# Mutating a minibinder against a DUF38 protein

The target was a DUF38 domain-containing protein from *Caenorhabditis*.

Target sequence: MQILPYLDPNCLKKIELNDQRAEYRRLGGRVKYPESMLKPFVLDEICQLEQWKKATELKIRSQPISTSIQKMNLTEFSKVWIDVETISSEDVLYLKNHLLLSTTFRRFIIDFKNTTIDYETLNGLIGPPHRIFSDNDRIWFFQMEVNHQFLEVSLNRRCLDFDLSSYIRQYR

Starting binder: RRRFRFFFRLDDDDEVVVVVVVAADEDLFRRAFPPPPGFRPRPFRPPSSFSPVFTLRATFEGPDGSDFTLVFGFFRRR

Computed backbone of the complex, before any changes:
Amino acid sequence: MQILPYLDPNCLKKIELNDQRAEYRRLGGRVKYPESMLKPFVLDEICQLEQWKKATELKIRSQPISTSIQKMNLTEFSKVWIDVETISSEDVLYLKNHLLLSTTFRRFIIDFKNTTIDYETLNGLIGPPHRIFSDNDRIWFFQMEVNHQFLEVSLNRRCLDFDLSSYIRQYR
Amino acid sequence: RRRFRFFFRLDDDDEVVVVVVVAADEDLFRRAFPPPPGFRPRPFRPPSSFSPVFTLRATFEGPDGSDFTLVFGFFRRR
């Protein structure tokens, strides 16, 4: 992205990227932009920029990201709302471990197109869920390292959601 | 309300990237996007043969603590 390196990193707060062809296609323009024209976001280079590392909010939803979650330098953002091609149990563990230690974390929402998560494997990595609402809808709570709040991790068929909670919600 | 639009060519190849910036005023734009020495944006209005590719929306903290947003549109020859 030729513009991002020139933005003032000291006052930059939020980065939002949109694929305009994907947006047009969602609004009914499929003939002009066939699906084969759409590419996933590849963030391997731009996630290394000072502007990326110093920004606090990230939003990328128009196309899935193919860059690995663990290589995107996401953990310094306070808020993230992205769509990724694939989510794994190891990605969940990575995010949980880093966000538990964060002093600036507020909310991460990660939608995914595909998953390789095996729930038995995930339970082994982060423990059994506190609640199971359906076959594919689970919630965990973890004590934050830096305050009296909990990290709430919600996982369903399409979304991994990390949020702050002042208490463990009483679900059945 | 005032909107600043800047059109300039960032690439010397046939793949022209036209950036349209929408800002509240010129001082905010220059603070958030100081051009490097020798950077010379050129006036350019994309013909209909150019297609949009990306939008970058960047939000900044202004001098009074309120936020402002710059919008960069990117186009490429089809």

Every structure and every effect on binding described here was computed, not measured.

## Step 1: F39→L

Binder loop residue F39 had no stable contact with the target. The F39→L variant was expected to bind about as tightly as the starting design, which remained the reference, the best design so far. The leucine found no partner either.

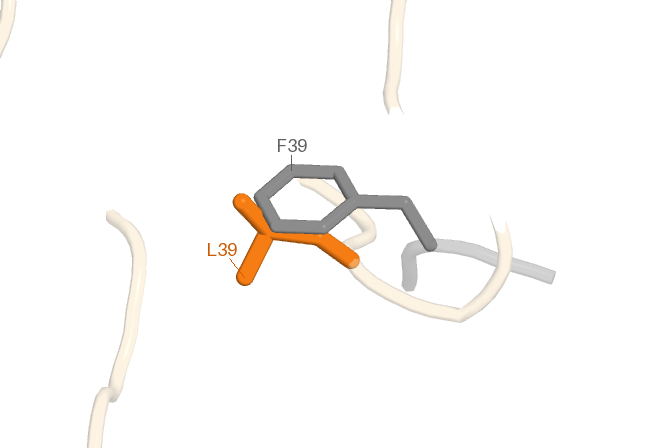
F39→L, with the old side chain gray, the new one orange and no target residue (otherwise blue) near enough to draw. Dashes in these pictures mark polar contacts in a single prediction; only those that persist from model to model count as bonds in the text.

## Step 2: V53→L + D67→G

V53, in the binder's third strand, paired its backbone with target Q20, while D67, in the fourth, formed a salt bridge with target K13. When both mutations were introduced, predicted binding declined. L53 kept the backbone hydrogen bond, but glycine lost the contact with the lysine, the likelier cost.

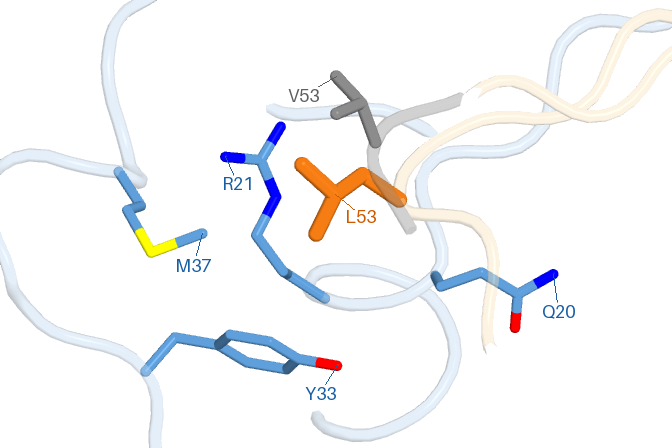
V53→L with target Q20, R21, Y33 and M37.

## Step 3: L10→Q + P52→K

L10, in the binder's first strand, rested against target I3, and P52, in the third, against target Q20. With both mutations present, modelled binding appeared unaffected. Q10 switched to target Q2, K52 kept the proline's partner, and binder V18 reached target I3, perhaps compensating for the leucine.

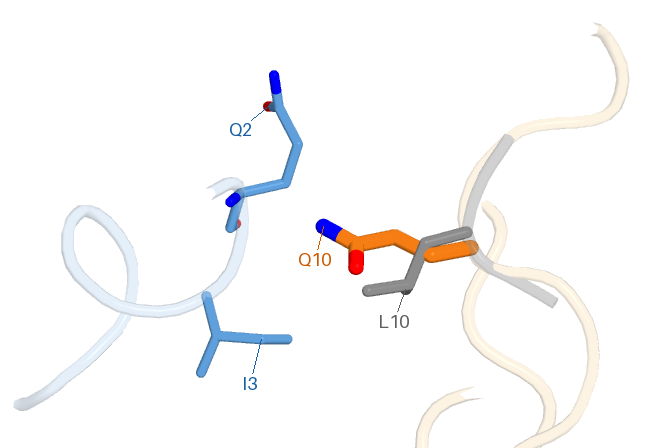
L10→Q with target Q2 and I3.

## Step 4: V53→L + V71→I

Binder V53 bonded to the backbone of target Q20; fourth-strand V71 had no lasting contact. The double mutant probably bound about as strongly, according to the prediction. L53 preserved the bond, which needs no particular side chain, and I71 stayed off the interface. This pointed to D67→G as the liability in step 2.

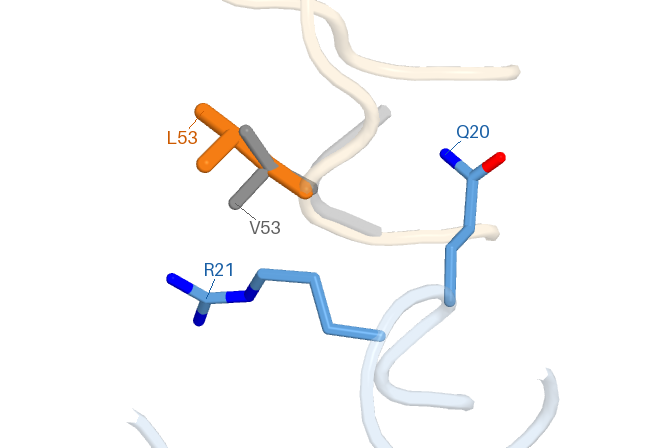
V53→L with target Q20 and R21.

## Step 5: F33→K + D67→W

Binder loop residue F33 lay against target I3, Y6 and L7, and binder D67 paired with target K13. Relative to the reference, these mutations weakened the predicted association. K33 lost all those contacts, W67 leaned on target K13 and K14 without a salt bridge, and the binder shifted. Lysine suits a hydrophobic patch poorly, but either mutation could have been responsible.

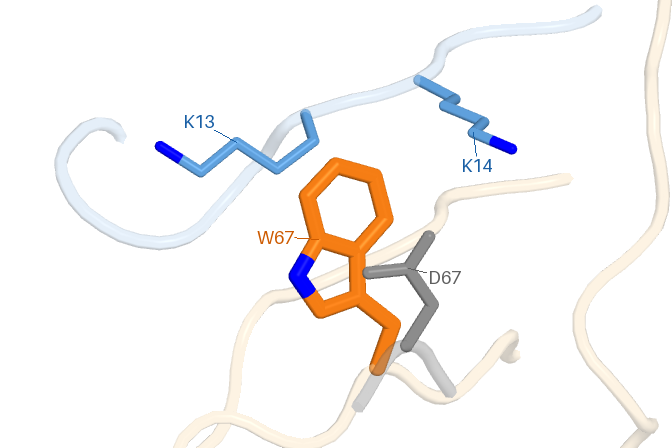
D67→W with target K13 and K14.

## Step 6: P34→I + R42→S

In the binder's loop, P34 only grazed target Y6, and R42 had no persistent contact. This variant was expected to bind more tightly and became the reference. I34 formed a backbone hydrogen bond with target Y6, while S42 remained unengaged. Replacing proline frees the backbone and supplies an amide hydrogen, a plausible explanation, although neither mutation was tried alone.

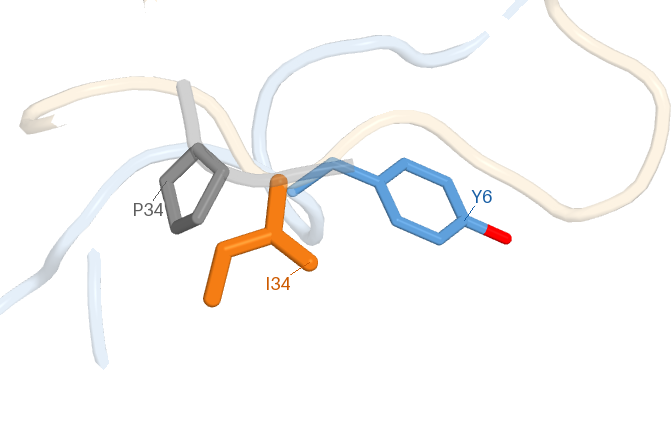
P34→I with target Y6.

## Step 7: F60→L + F72→L

F60, in the binder's third strand, touched target L7, C11 and L12; F72, in the fourth, touched target I3 and L7. When the leucines entered the reference, computed binding fell. L60 retained target C11 and L12, and L72 moved to target Y6. Neither reached target L7, suggesting that this patch needed larger side chains.

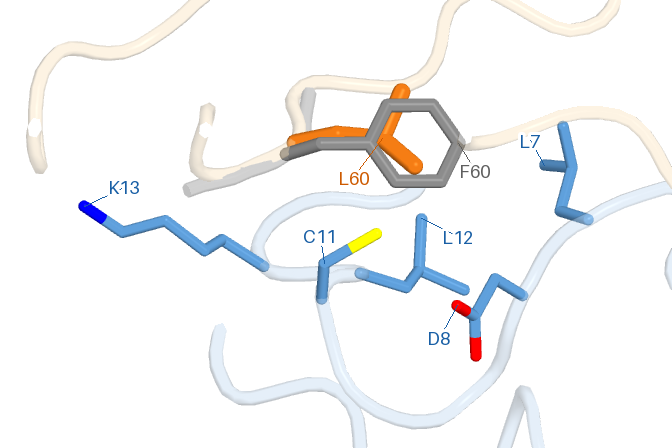
F60→L with target L7, C11 and L12.

## Step 8: E61→Q

E61, in the binder's third strand, bonded to the backbone of target C11 and lay against target K13. In the presence of E61→Q, predicted binding appeared unchanged. Glutamine kept both contacts, so the negative charge seemed dispensable.

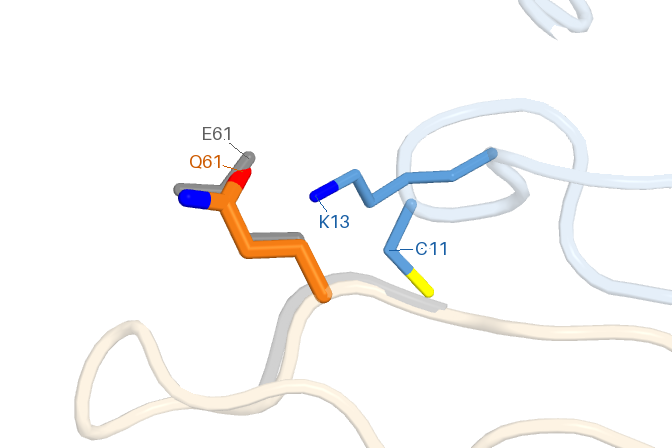
E61→Q with target C11 and K13.

## Step 9: G73→S

G73, in the binder's fourth strand, had no stable target contact. The G73→S variant probably bound more strongly, by the calculation, and was carried forward. Serine made no direct contact either, but binder F54 gained contacts with target L17 and N18. Serine suits a strand better than glycine and may have steadied the sheet.

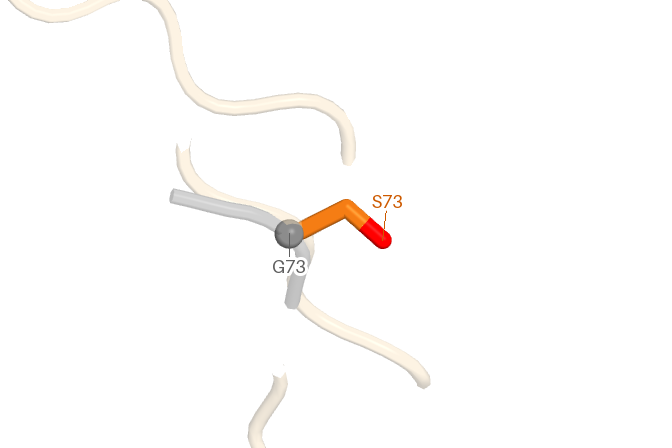
G73→S, with no target residue close enough to show.

## Step 10: F39→L + S51→L

Binder F39 by now rested on target I3, while third-strand S51 had no consistent partner. Relative to the reference, the pair strengthened the predicted association, and both were kept. L39 merely brushed target I3, as L51 did target Y33, while binder V53 gained contact with target R21. F39→L had been neutral in step 1, hinting at S51→L as the cause, but that was in a different background.

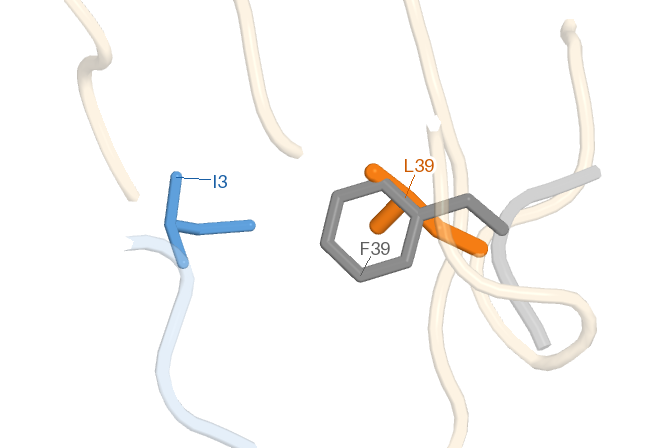
F39→L with target I3.

## Step 11: L10→K + E61→R

Binder L10 now touched target M1, and binder E61 still met target C11 and K13. The variant was expected to bind about as tightly as the reference and was not kept. K10 held the leucine's contact; R61 kept its backbone bond but left target K13, a contact that apparently mattered little.

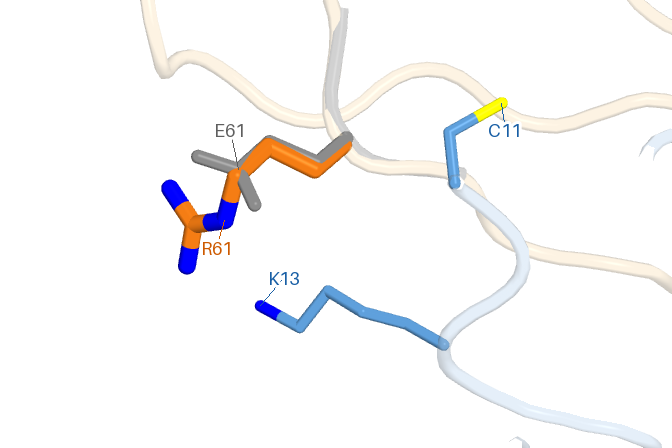
E61→R with target C11 and K13.

## Step 12: F54→H + R57→H

On the binder's third strand, F54 nestled against target L17, N18 and F41, while R57 made a backbone bond and a salt bridge with target E16. When both histidines were introduced, predicted binding dropped sharply. H54 retained only target L17, and H57 kept the backbone bond without the salt bridge. Histidine is more polar than phenylalanine and usually uncharged, so both mutations may have contributed.

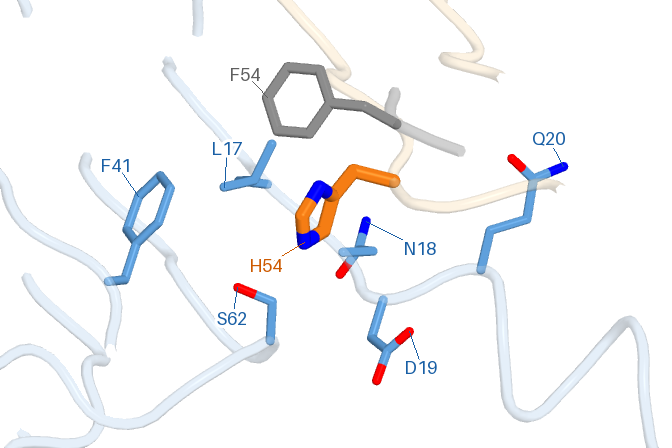
F54→H with target L17, N18 and F41.

## Step 13: V53→T + L56→N

Binder V53 met target Q20 and R21, and L56, on the same strand, touched target I3 and L17. With these mutations present, modelled binding appeared diminished. Both new residues kept their partners, but binder R57 lost its salt bridge. Placing asparagine's polar amide against hydrophobic side chains was a likely penalty.

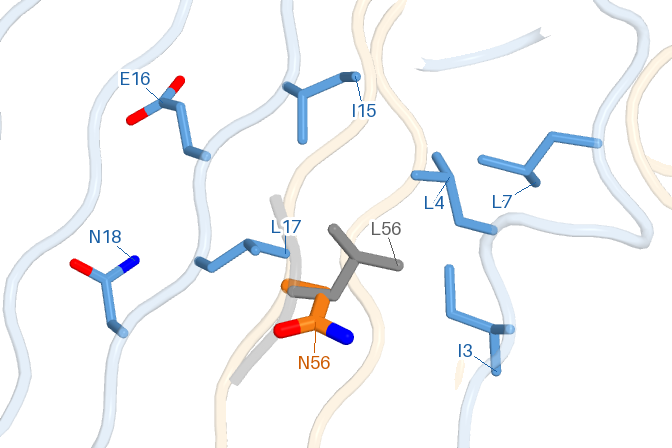
L56→N with target I3, L4, L7, I15 and L17.

## Step 14: R31→K

R31, in the binder's helix, only skimmed target D8. The R31→K variant was predicted to bind about as strongly. Lysine preserved both the charge and the marginal contact, which presumably explained the tolerance.

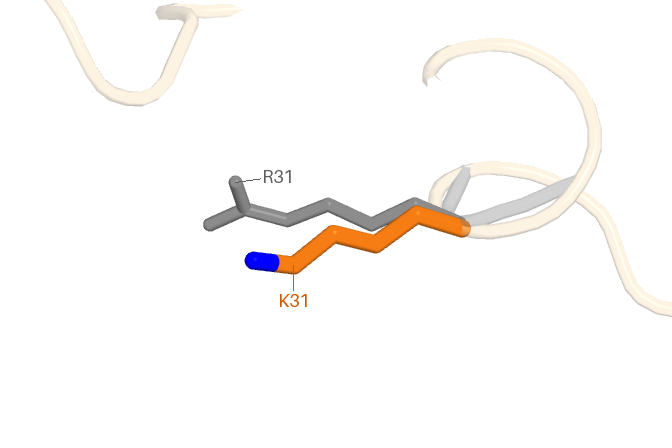
R31→K, with no target residue within drawing range.

## Step 15: T55→W + D67→S

T55, in the binder's third strand, hydrogen-bonded to target Q20 and to the backbone of target N18; binder D67 paired with target K13. Relative to the reference, the mutations weakened the computed association. W55 spread across target E16, N18 and Q20, trading the Q20 hydrogen bond for another to N18, while S67 lost its partner. As in steps 2 and 5, the missing salt bridge was a plausible cause.

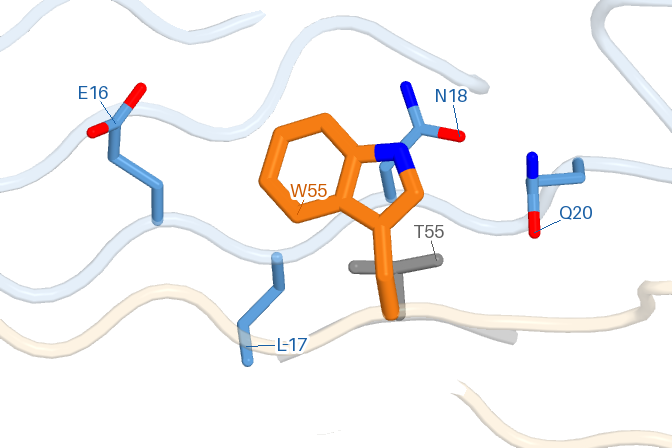
T55→W with target E16, L17, N18 and Q20.

## Step 16: F33→V + L56→T

Binder F33 covered target I3, Y6 and L7, and binder L56 met target I3 and L17. This variant was expected to bind far more weakly. T56 kept its partners, but V33 scarcely reached target Y6 and L7. Two smaller side chains, one of them polar, probably left the hydrophobic patch poorly covered.

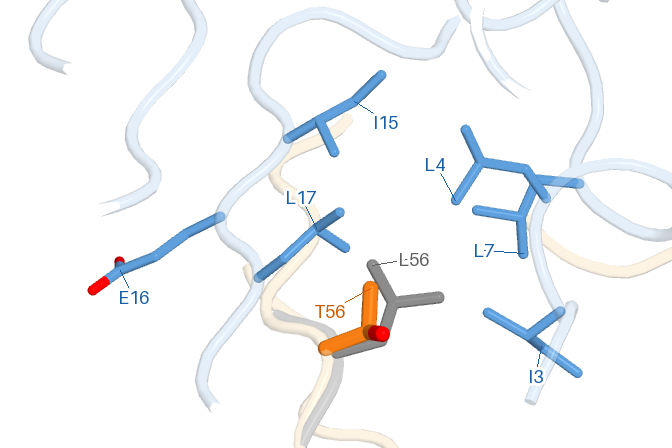
L56→T with target I3, L4, L7, I15 and L17.

## Step 17: L10→I

Binder L10 sat against target M1. When L10→I was introduced, predicted binding held steady. Isoleucine made the same contact, consistent with a permissive position that had also accepted glutamine and lysine.

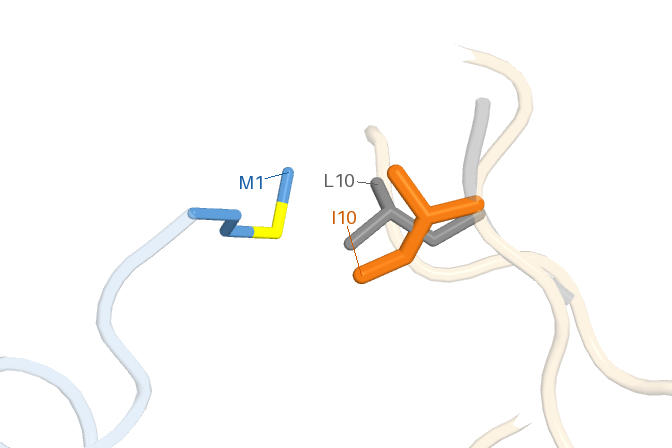
L10→I with target M1.

## Step 18: I34→P + T55→V

Binder I34 bonded to the backbone of target Y6, and binder T55 to target N18 and Q20. In the presence of both mutations, modelled binding appeared greatly diminished. Proline lost the bond to target Y6; valine, lacking a hydroxyl, lost the one to target Q20. Binder R57's salt bridge also disappeared. The result agreed with step 6, though the two mutations' effects could not be separated.

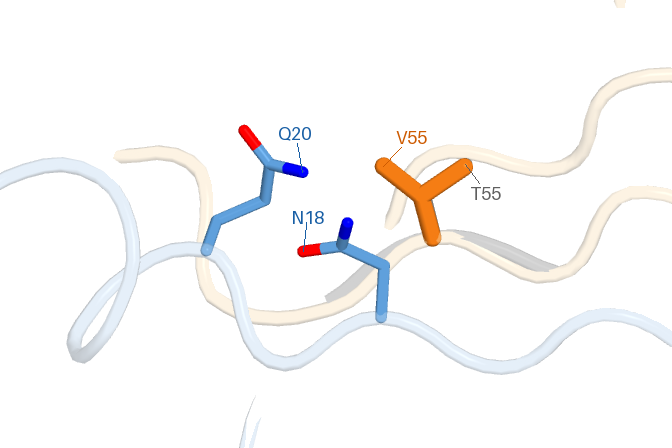
T55→V with target N18 and Q20.

## The final design: P34→I + F39→L + R42→S + S51→L + G73→S

The best design carried the mutations from steps 6, 9 and 10. It was predicted to bind far better than the starting design, and its interface was modelled with confidence.

Final binder: RRRFRFFFRLDDDDEVVVVVVVAADEDLFRRAFIPPPGLRPSPFRPPSSFLPVFTLRATFEGPDGSDFTLVFSFFRRR

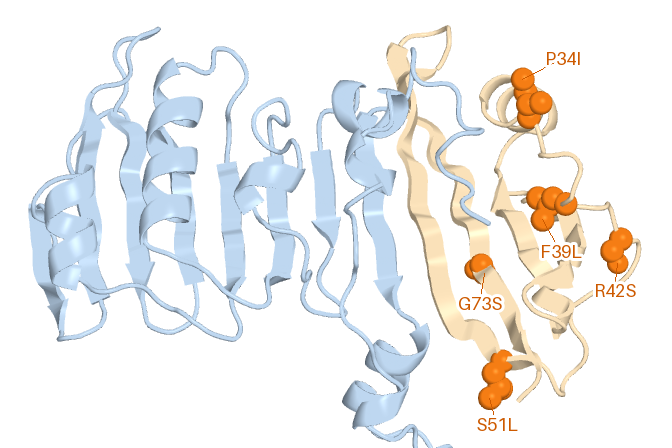
The final complex, with the target pale blue, the binder pale orange and the mutated side chains as orange spheres.

## What this target wants from a binder

The predictions favored a binder strand that paired with the target's backbone between C11 and Q20, through binder positions 53, 55, 57, 59 and 61. Binder A32 and I34 added backbone bonds to target D8 and Y6.

They also favored large hydrophobic side chains: binder F33, L56, F60 and F72 over the patch around target I3 and L7, and binder F54 against target L17 and F41. The preferred polar partners were binder D67 for target K13, binder R57 for target E16, and the hydroxyl of binder T55 for target Q20. Much of this evidence came from paired mutations, so individual contributions remained inferences.

Binder positions 10, 31 and 61 tolerated change, and serine was preferred to glycine at 73 despite making no stable contact. The predictions argued against smaller or more polar side chains at the hydrophobic positions, against removing either salt bridge, and against proline at binder position 34.